The target is a bacterial carrier domain-containing protein.

Target sequence: MNKDEILSKLTGIFREELDNDEIVLTPETTAEDVEEWDSLSHIQLIVAVEKAFGIRFTSSEIRSWNDVGEMIDSITSK

Starting antibody Fv, with the heavy chain (HC) and light chain (LC) each numbered sequentially: VH: QVQLVQSGAEVKKPGASVKVSCKASGYTFTDHDLNWMRQAPGQGLEWMGWINTSTGLTKYADKFQGRVTFTLDTSISTAYMELSRLRSDDTAVYYCAREDDPLLAFDYWGQGTLVTVSS VL: DVVMTQSPLSLPVTLGQPASISCRSSQSLLNYYGNIVLHWYLQKPGQSPQLLIYKASNRFSGVPDRFSGSGSGTDFTLKISRVEAEDVGVYYCMQSLQFPDTFGQGTKLEIK

Modelled complex:
Amino acid sequence: MNKDEILSKLTGIFREELDNDEIVLTPETTAEDVEEWDSLSHIQLIVAVEKAFGIRFTSSEIRSWNDVGEMIDSITSK
Amino acid sequence: QVQLVQSGAEVKKPGASVKVSCKASGYTFTDHDLNWMRQAPGQGLEWMGWINTSTGLTKYADKFQGRVTFTLDTSISTAYMELSRLRSDDTAVYYCAREDDPLLAFDYWGQGTLVTVSS
Amino acid sequence: DVVMTQSPLSLPVTLGQPASISCRSSQSLLNYYGNIVLHWYLQKPGQSPQLLIYKASNRFSGVPDRFSGSGSGTDFTLKISRVEAEDVGVYYCMQSLQFPDTFGQGTKLEIK
Repeated sequence: MNKDEILSKLTGIFREELDNDEIVLTPETTAEDVEEWDSLSHIQLIVAVEKAFGIRFTSSEIRSWNDVGEMIDSITSK
Repeated sequence: QVQLVQSGAEVKKPGASVKVSCKASGYTFTDHDLNWMRQAPGQGLEWMGWINTSTGLTKYADKFQGRVTFTLDTSISTAYMELSRLRSDDTAVYYCAREDDPLLAFDYWGQGTLVTVSS
Repeated sequence: DVVMTQSPLSLPVTLGQPASISCRSSQSLLNYYGNIVLHWYLQKPGQSPQLLIYKASNRFSGVPDRFSGSGSGTDFTLKISRVEAEDVGVYYCMQSLQFPDTFGQGTKLEIK
């Protein structure tokens, strides 16, 4: 799965989990760019991403991400 | 029993590079991330960076960015830290440490590798 | 970066007496899972650091029960109920809430 396909799949996950069909993700998107992305929803998003891609992240991996692009890099490295 | 064994002491001149190895045993190498720290003589601990042992992804402290590279050879359960363009203030003991997920604590440390940089 | 500040930096203690070390962070260390990501290490003379306390208050395997950790938010304390000769060394607090991981300056515990 290429990075554009992963980004598209992530956008769908974010829209569903955050209940906001207007969300548009780019590789530069940060949590500050998405109002509904807070500390609680962060946990929900991570679980949904792990389930949707059949992967697991370490705690340090999760805290290493500055933006959606780095999350994608983690996914592609799996 | 978990063990991290580092390579031996190094003496280097300014401008050279050093590569320190950290061989893990007693656990599945790719199950735990690794961190590198250093400690200058008489000084405190300084975090240098992190490497995910399953993916090879890294984060480096800003002061080392561009001079440090972490690598892995998972076939022999070994991590490497290479520091380039050495200066006298890079003289320190360098440590690798295993991270326990989800604790985010460093539960086992290597014995340390003294790197001395002198002209 | 999260700044970790320890006090005192030097701690002479009489054998058998209690000791207390303070660590303060520049921001809360509570993560999304409700864990306080603050850890304590002891570096005995000539040795590598060893984990004592993880997540503010949990003793690592093999650590004697005379060691205890407490605190929340930004203020944390390591206590030794009765100092023994083997407790000599430098104590470090560390946060791993966010990169870069950062250590306190260290507290050197000595027997006087």

All structures and binding effects here are computed predictions, and none has been measured in a lab.

Swapped into the starting design, HC Asp33Leu + HC Leu57Phe + LC Phe99Ile severely impairs predicted binding. Originally, HC Asp33 hydrogen-bonds to target Thr58, HC Leu57 rests against target Ser74, and LC Phe99 lies against target Arg63 and Ser64. Leucine cannot make the aspartate's hydrogen bond, which may contribute, but the variant has no reliable binding geometry to inspect. The starting sequence remains the working design.

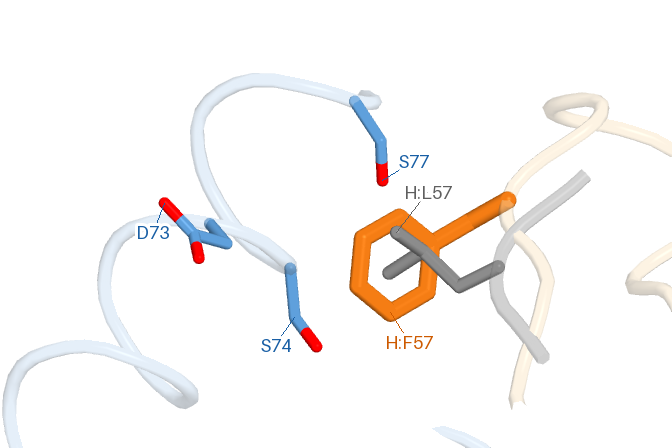
HC Leu57Phe near target Asp73, Ser74 and Ser77, with the old side chain in gray, the new one in orange and target residues in blue. Only one of the repeated predictions is pictured each time, with dashes for its possible hydrogen bonds; the text counts only contacts that most of the models share.

The complex with the binder bearing HC Asn52Tyr + LC Tyr32Phe + LC Phe99Leu is predicted to be much looser than with the working design. HC Asn52 only grazes target Thr58 and Glu61, while LC Tyr32 sits against target Ser39 and His42. The new contacts are uncertain, so crowding by the added tyrosine and loss of the LC Phe99 ring are only possible explanations.

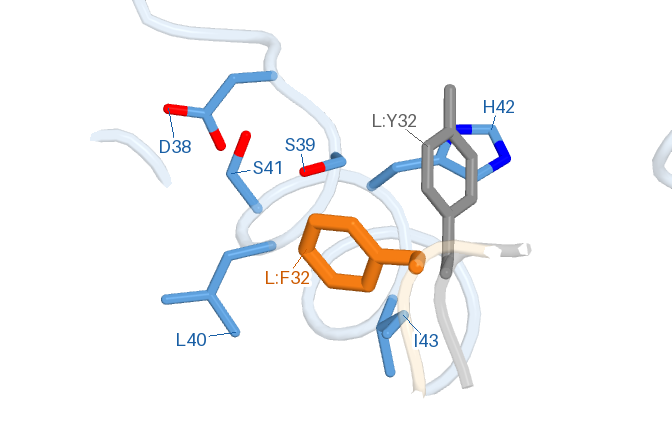
LC Tyr32Phe, overlaid on the working design's pose, beside target Ser39, His42 and Ile43.

If HC Leu103Arg + LC Tyr32Phe + LC Ser96Thr is introduced, binding is expected to stay about the same. LC Phe32 keeps the contacts with target Ser39 and His42, suggesting that the tyrosine hydroxyl is dispensable. HC position 103 has no lasting contact either way, and LC Thr96 only brushes target Arg63, where the serine made a backbone hydrogen bond. The variant is not carried forward.

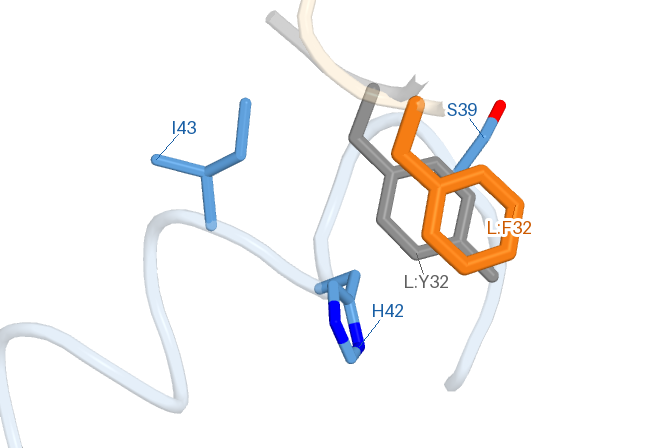
LC Tyr32Phe with target Ser39, His42 and Ile43.

Variant HC Asp33Arg + HC Asp101Lys + LC Phe99Leu shows a large loss in predicted affinity. In the working design, both aspartates touch target Thr58, and HC Asp101 hydrogen-bonds to the backbone and side chain of target Ser59. Long, positive side chains are probably poor substitutes for these short hydrogen-bond acceptors. However, the LC Phe99 ring goes too, and the model cannot place this binder with confidence.

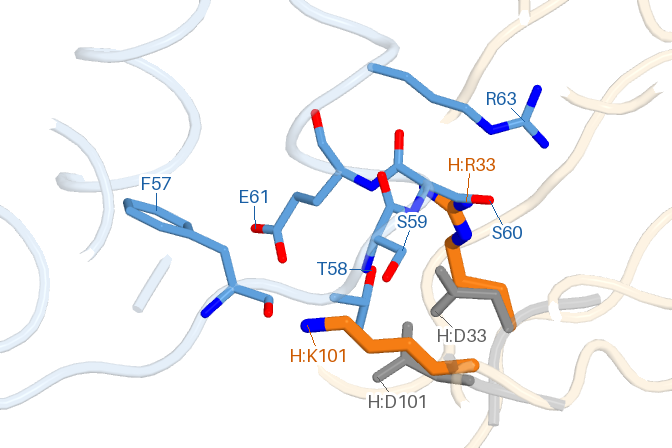
HC Asp101Lys and HC Asp33Arg, overlaid on the working design's pose, around target Thr58, Ser59, Ser60 and Glu61.

Putting HC Lys59His + HC Pro102Tyr + LC Leu97Trp into the working design sharply weakens modelled binding. HC Lys59 forms a salt bridge with target Glu70 and a hydrogen bond to the backbone of target Ser64, and a shorter, mostly neutral histidine is unlikely to do both. The other edits put large rings where HC Pro102 skims target Ser59 and LC Leu97 skims target Arg63. No dependable structure emerges to separate these effects.

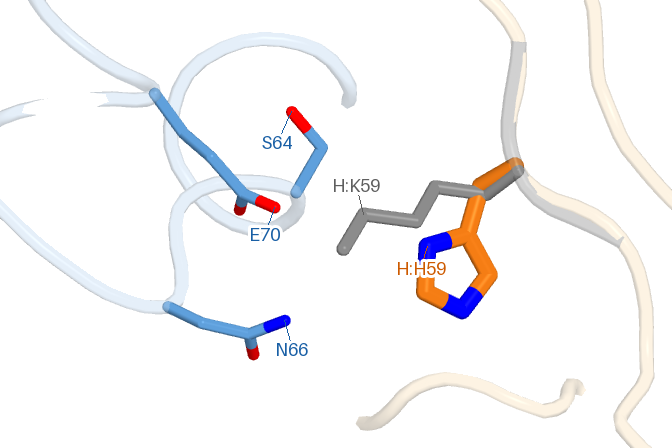
HC Lys59His, overlaid on the working design's pose, with target Ser64, Asn66 and Glu70.

With HC Thr55Val + LC Tyr32Val + LC Phe99Tyr, the predicted complex is far looser. HC Val55 keeps the threonine's contact with target Ser77 but loses Lys78, and LC Val32 trades target His42 for Ile43. LC Tyr99 touches the same residues as the phenylalanine. Elsewhere, HC Leu57 leaves target Ser74 and HC Lys59 gains a hydrogen bond to target Asn66. These modest shifts do not readily explain so large a drop.

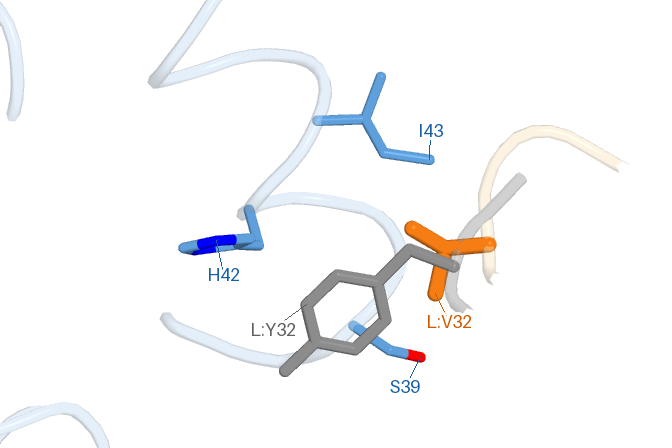
LC Tyr32Val with target Ser39, His42 and Ile43.

If HC Leu104Tyr + LC Ser96Ile + LC Phe99Glu goes in, binding is expected to weaken greatly. All three original residues contact target Arg63, and HC Leu104 also lies against target Ser59 and Ser60. A glutamate near an arginine may look attractive, but it replaces an aromatic surface while the other two positions grow bulkier. That could spoil the fit around Arg63, though the variant's placement is too uncertain to tell.

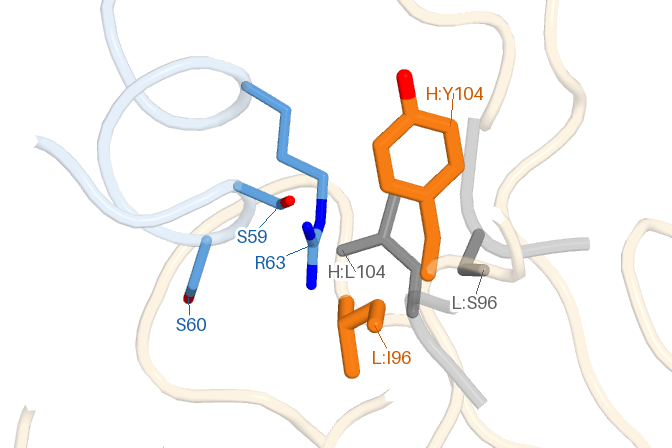
HC Leu104Tyr and LC Ser96Ile near target Ser59, Ser60 and Arg63.

Variant HC His32Tyr + HC Asp33Glu + LC Tyr32Asp gives a gain in predicted affinity. LC Asp32 hydrogen-bonds to target Ser39 and touches Ile43 in place of His42, so a small polar group appears to suit this spot. HC Glu33 preserves the hydrogen bond to target Thr58, although its longer side chain brings negative charge close to target Glu61. HC position 32 makes no stable contact before or after. No edit can be credited alone, and all three enter the working design.

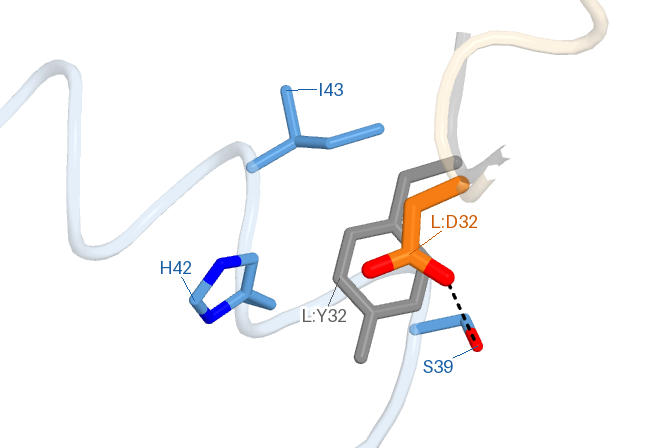
LC Tyr32Asp with target Ser39, His42 and Ile43.

Swapped into this working design, LC Ser96Gly + LC Asp101Arg strongly impairs computed binding. Two links to target Arg63 disappear: the backbone hydrogen bond from LC Ser96 and the salt bridge from LC Asp101. LC Arg101 finds a hydrogen bond to target Ser60, apparently poor compensation for reversing the charge of the target arginine's partner. Glycine retains the backbone atoms needed for the lost bond, but may leave the loop too flexible to hold it.

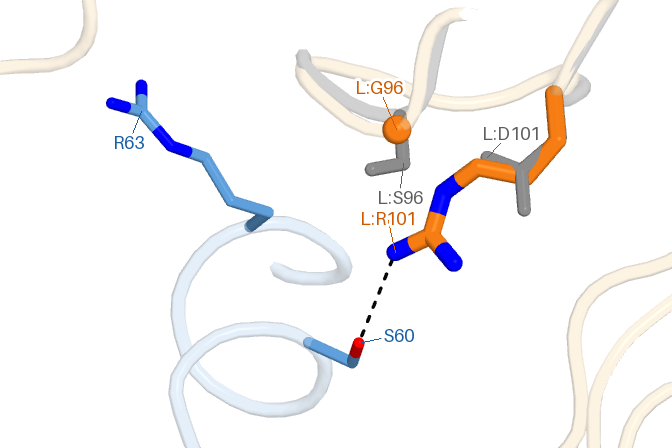
LC Asp101Arg and LC Ser96Gly with target Ser60 and Arg63.

The complex bearing HC Glu33Ser + HC Glu99Tyr + LC Ser96Glu is modelled as much looser. The edits remove the carboxylates that hydrogen-bond to target Thr58 and Ser60, from HC Glu33 and HC Glu99 respectively, and lengthen the LC side chain beside target Arg63. Losing both acceptors is a plausible cause, but there is no trustworthy geometry to check it against.

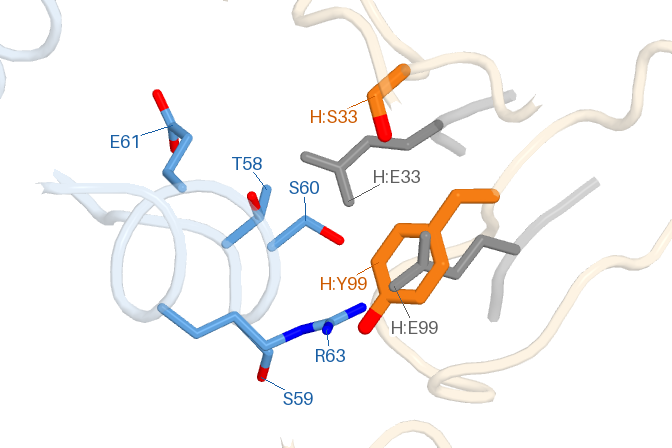
HC Glu33Ser and HC Glu99Tyr around target Thr58, Ser60 and Glu61.

If HC Glu99Asp + HC Asp100Asn + LC Tyr33Trp is introduced, binding is predicted to improve. LC Tyr33 touched only target Ile43, whereas the larger tryptophan also reaches Ile62, plausibly burying more hydrophobic surface. HC Asp99 keeps the hydrogen bond to target Ser60, and HC position 100 still has no persistent contact. Elsewhere, HC Asn52 gains a hydrogen bond to target Glu61 and LC Phe99 reaches target Ser60, while HC Asp101 loses its bond to the target Ser59 side chain. The three edits are carried forward together.

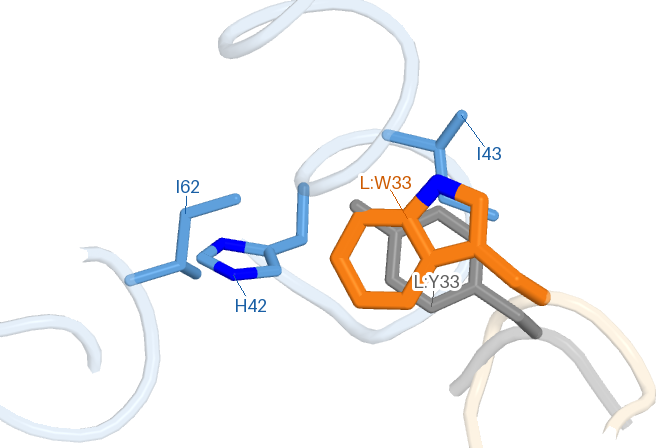
LC Tyr33Trp with target His42, Ile43 and Ile62.

Variant HC Leu57Asn + LC Trp33Ile suffers a large loss in computed affinity. HC Asn57 gives up target Ser74 and only grazes Glu70 and Asp73, while LC Ile33 holds neither target isoleucine. Hydrophobicity without reach therefore seems insufficient there. The losses spread to HC Thr55's contact with target Ser77, HC Lys59's salt bridge with target Glu70 and LC Asp32's hydrogen bond to target Ser39, although HC Lys59 picks up a bond to target Asn66.

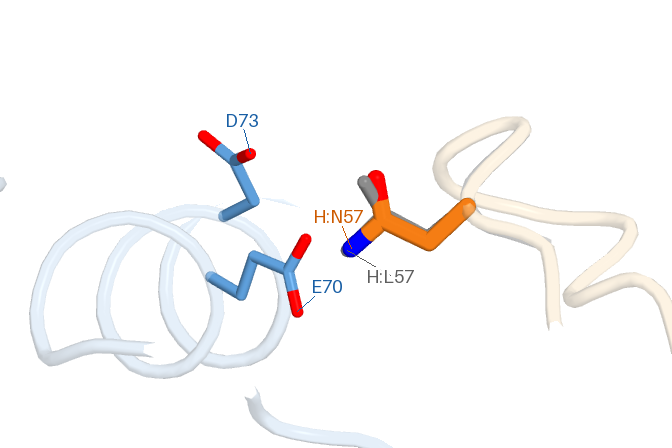
HC Leu57Asn near target Glu70 and Asp73, with the earlier binder overlaid on the variant's pose.

Added to the working design, HC Thr58Asn + LC Ser96Thr boosts predicted binding. HC position 58 has no lasting target contact with either side chain, and LC Thr96 makes the same backbone hydrogen bond to target Arg63 as serine did. The contacts do not explain the gain. LC Ser96Thr also appeared in the earlier neutral variant, so any benefit from it may depend on context. Both edits are kept.

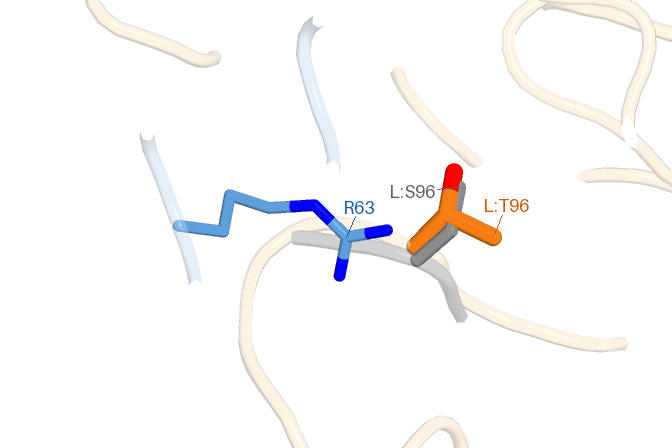
LC Ser96Thr beside target Arg63.

The complex formed with HC Asn52Lys + LC Leu97Asp + LC Gln98Asp is predicted to be looser. HC Lys52 replaces a hydrogen bond to target Glu61 with a salt bridge, but also approaches the positive charge of target Lys78. The two LC aspartates, like their predecessors, hardly reach target Arg63. Repulsion and unpaired charge may outweigh both the salt bridge and a new contact between LC Trp33 and target Ile46.

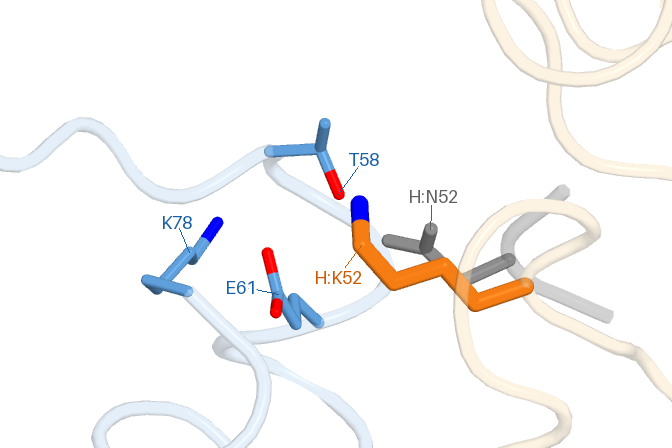
HC Asn52Lys with target Thr58, Glu61 and Lys78.

If the binder takes HC Asp99Leu + LC Phe99Gln, modelled binding weakens drastically. HC Leu99 cannot hydrogen-bond to target Ser60, and HC Glu33 switches to that serine, abandoning target Thr58. LC Gln99 still touches target Arg63 and Ser64 and adds a bond to the Ser60 backbone. The new polar contacts apparently do not make up for the lost carboxylate and aromatic ring.

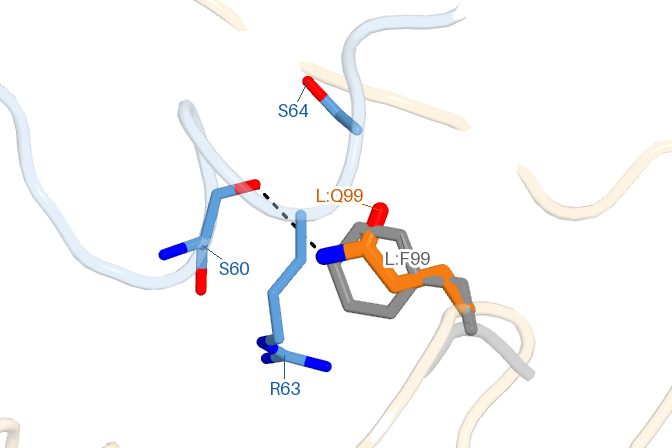
LC Phe99Gln with target Ser60, Arg63 and Ser64.

Variant HC Glu33Asp + HC Asp99Asn + LC Asp32Ala shows a steep fall in predicted affinity. The HC edits are conservative, yet the hydrogen bonds to target Thr58 and Ser60 both vanish. LC Ala32 keeps target Ile43 but loses Ser39. HC Asp33 did bond to target Thr58 in the starting design, alongside HC Glu99, so the length needed at one position may depend on what occupies the other.

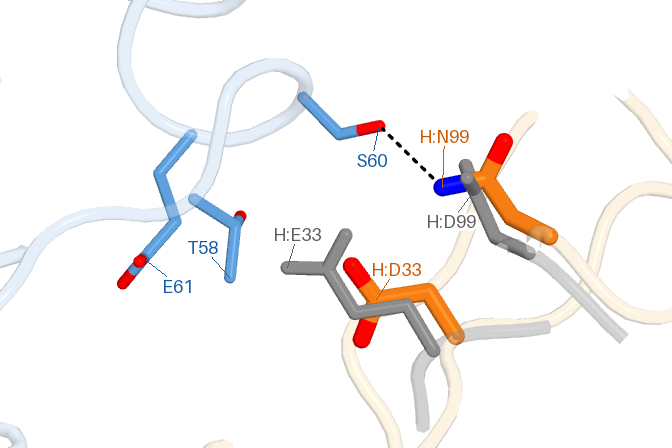
HC Glu33Asp and HC Asp99Asn near target Thr58, Ser60 and Glu61.

Swapping in HC Asn52Asp + HC Asp101Pro + LC Thr96Val greatly impairs predicted binding. The binder docks differently, and HC Asp52 loses the bond to target Glu61, as might be expected of two acids. HC Pro101 still touches target Thr58 but has no side-chain acceptor for the Ser59 backbone. LC Val96 retains the backbone bond to target Arg63, which makes the HC edits the likelier causes.

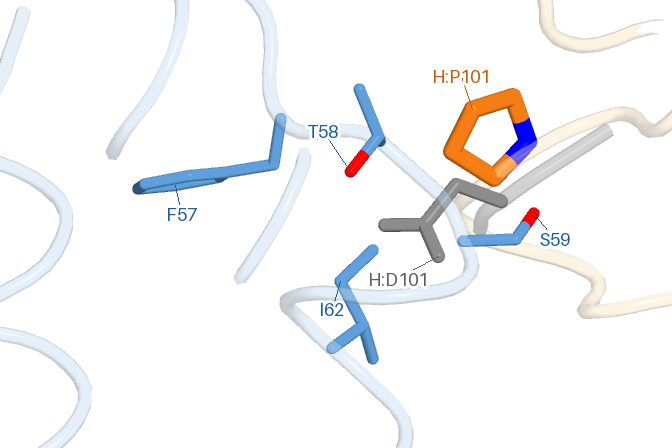
HC Asp101Pro near target Phe57, Thr58, Ser59 and Ile62, with the earlier binder overlaid on the variant's pose.

The best design overall carries HC His32Tyr + Asp33Glu + Thr58Asn + Glu99Asp + Asp100Asn and LC Tyr32Asp + Tyr33Trp + Ser96Thr. It is predicted to bind far better than the starting design, with a confidently modelled interface.

Final sequence: VH: QVQLVQSGAEVKKPGASVKVSCKASGYTFTDYELNWMRQAPGQGLEWMGWINTSTGLNKYADKFQGRVTFTLDTSISTAYMELSRLRSDDTAVYYCARDNDPLLAFDYWGQGTLVTVSS VL: DVVMTQSPLSLPVTLGQPASISCRSSQSLLNDWGNIVLHWYLQKPGQSPQLLIYKASNRFSGVPDRFSGSGSGTDFTLKISRVEAEDVGVYYCMQTLQFPDTFGQGTKLEIK

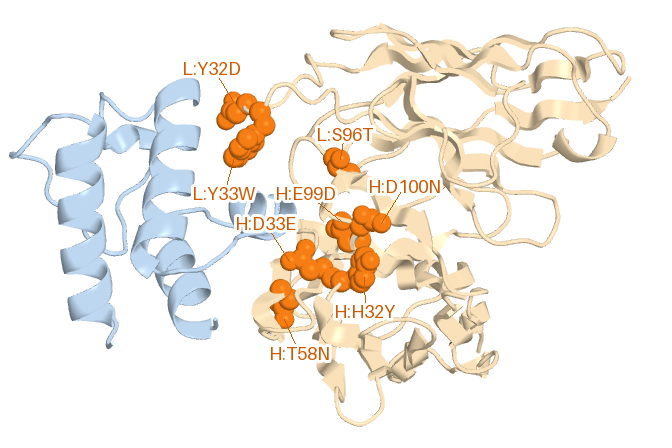
The final complex, with the target in pale blue, the binder in pale orange and side chains that differ from the start as orange spheres.

Against this target, the predictions favor carboxylates facing target Thr58, Ser59 and Ser60, supplied here by HC Glu33, Asp101 and Asp99. Around target Arg63, they favor the charge of LC Asp101, the ring of LC Phe99 and a backbone hydrogen bond from LC Thr96. A large aromatic at LC position 33 covers target Ile43 and Ile62, with LC Asp32 lying against target Ser39 and Ile43. On the heavy chain, neutral Asn52 suits target Glu61, Lys59 pairs with target Glu70, and Trp50, Thr55 and Leu57 provide packing.

The predictions disfavor variants that neutralize or reverse those contacting acids, shrink LC Trp33 while making HC Leu57 polar, or put either charge at HC position 52. Every variant replacing LC Phe99 also fares much worse. Since all edits come in groups, these preferences are inferred from combinations, and they point toward preserving the polar network while extending hydrophobic contact over the target's isoleucines.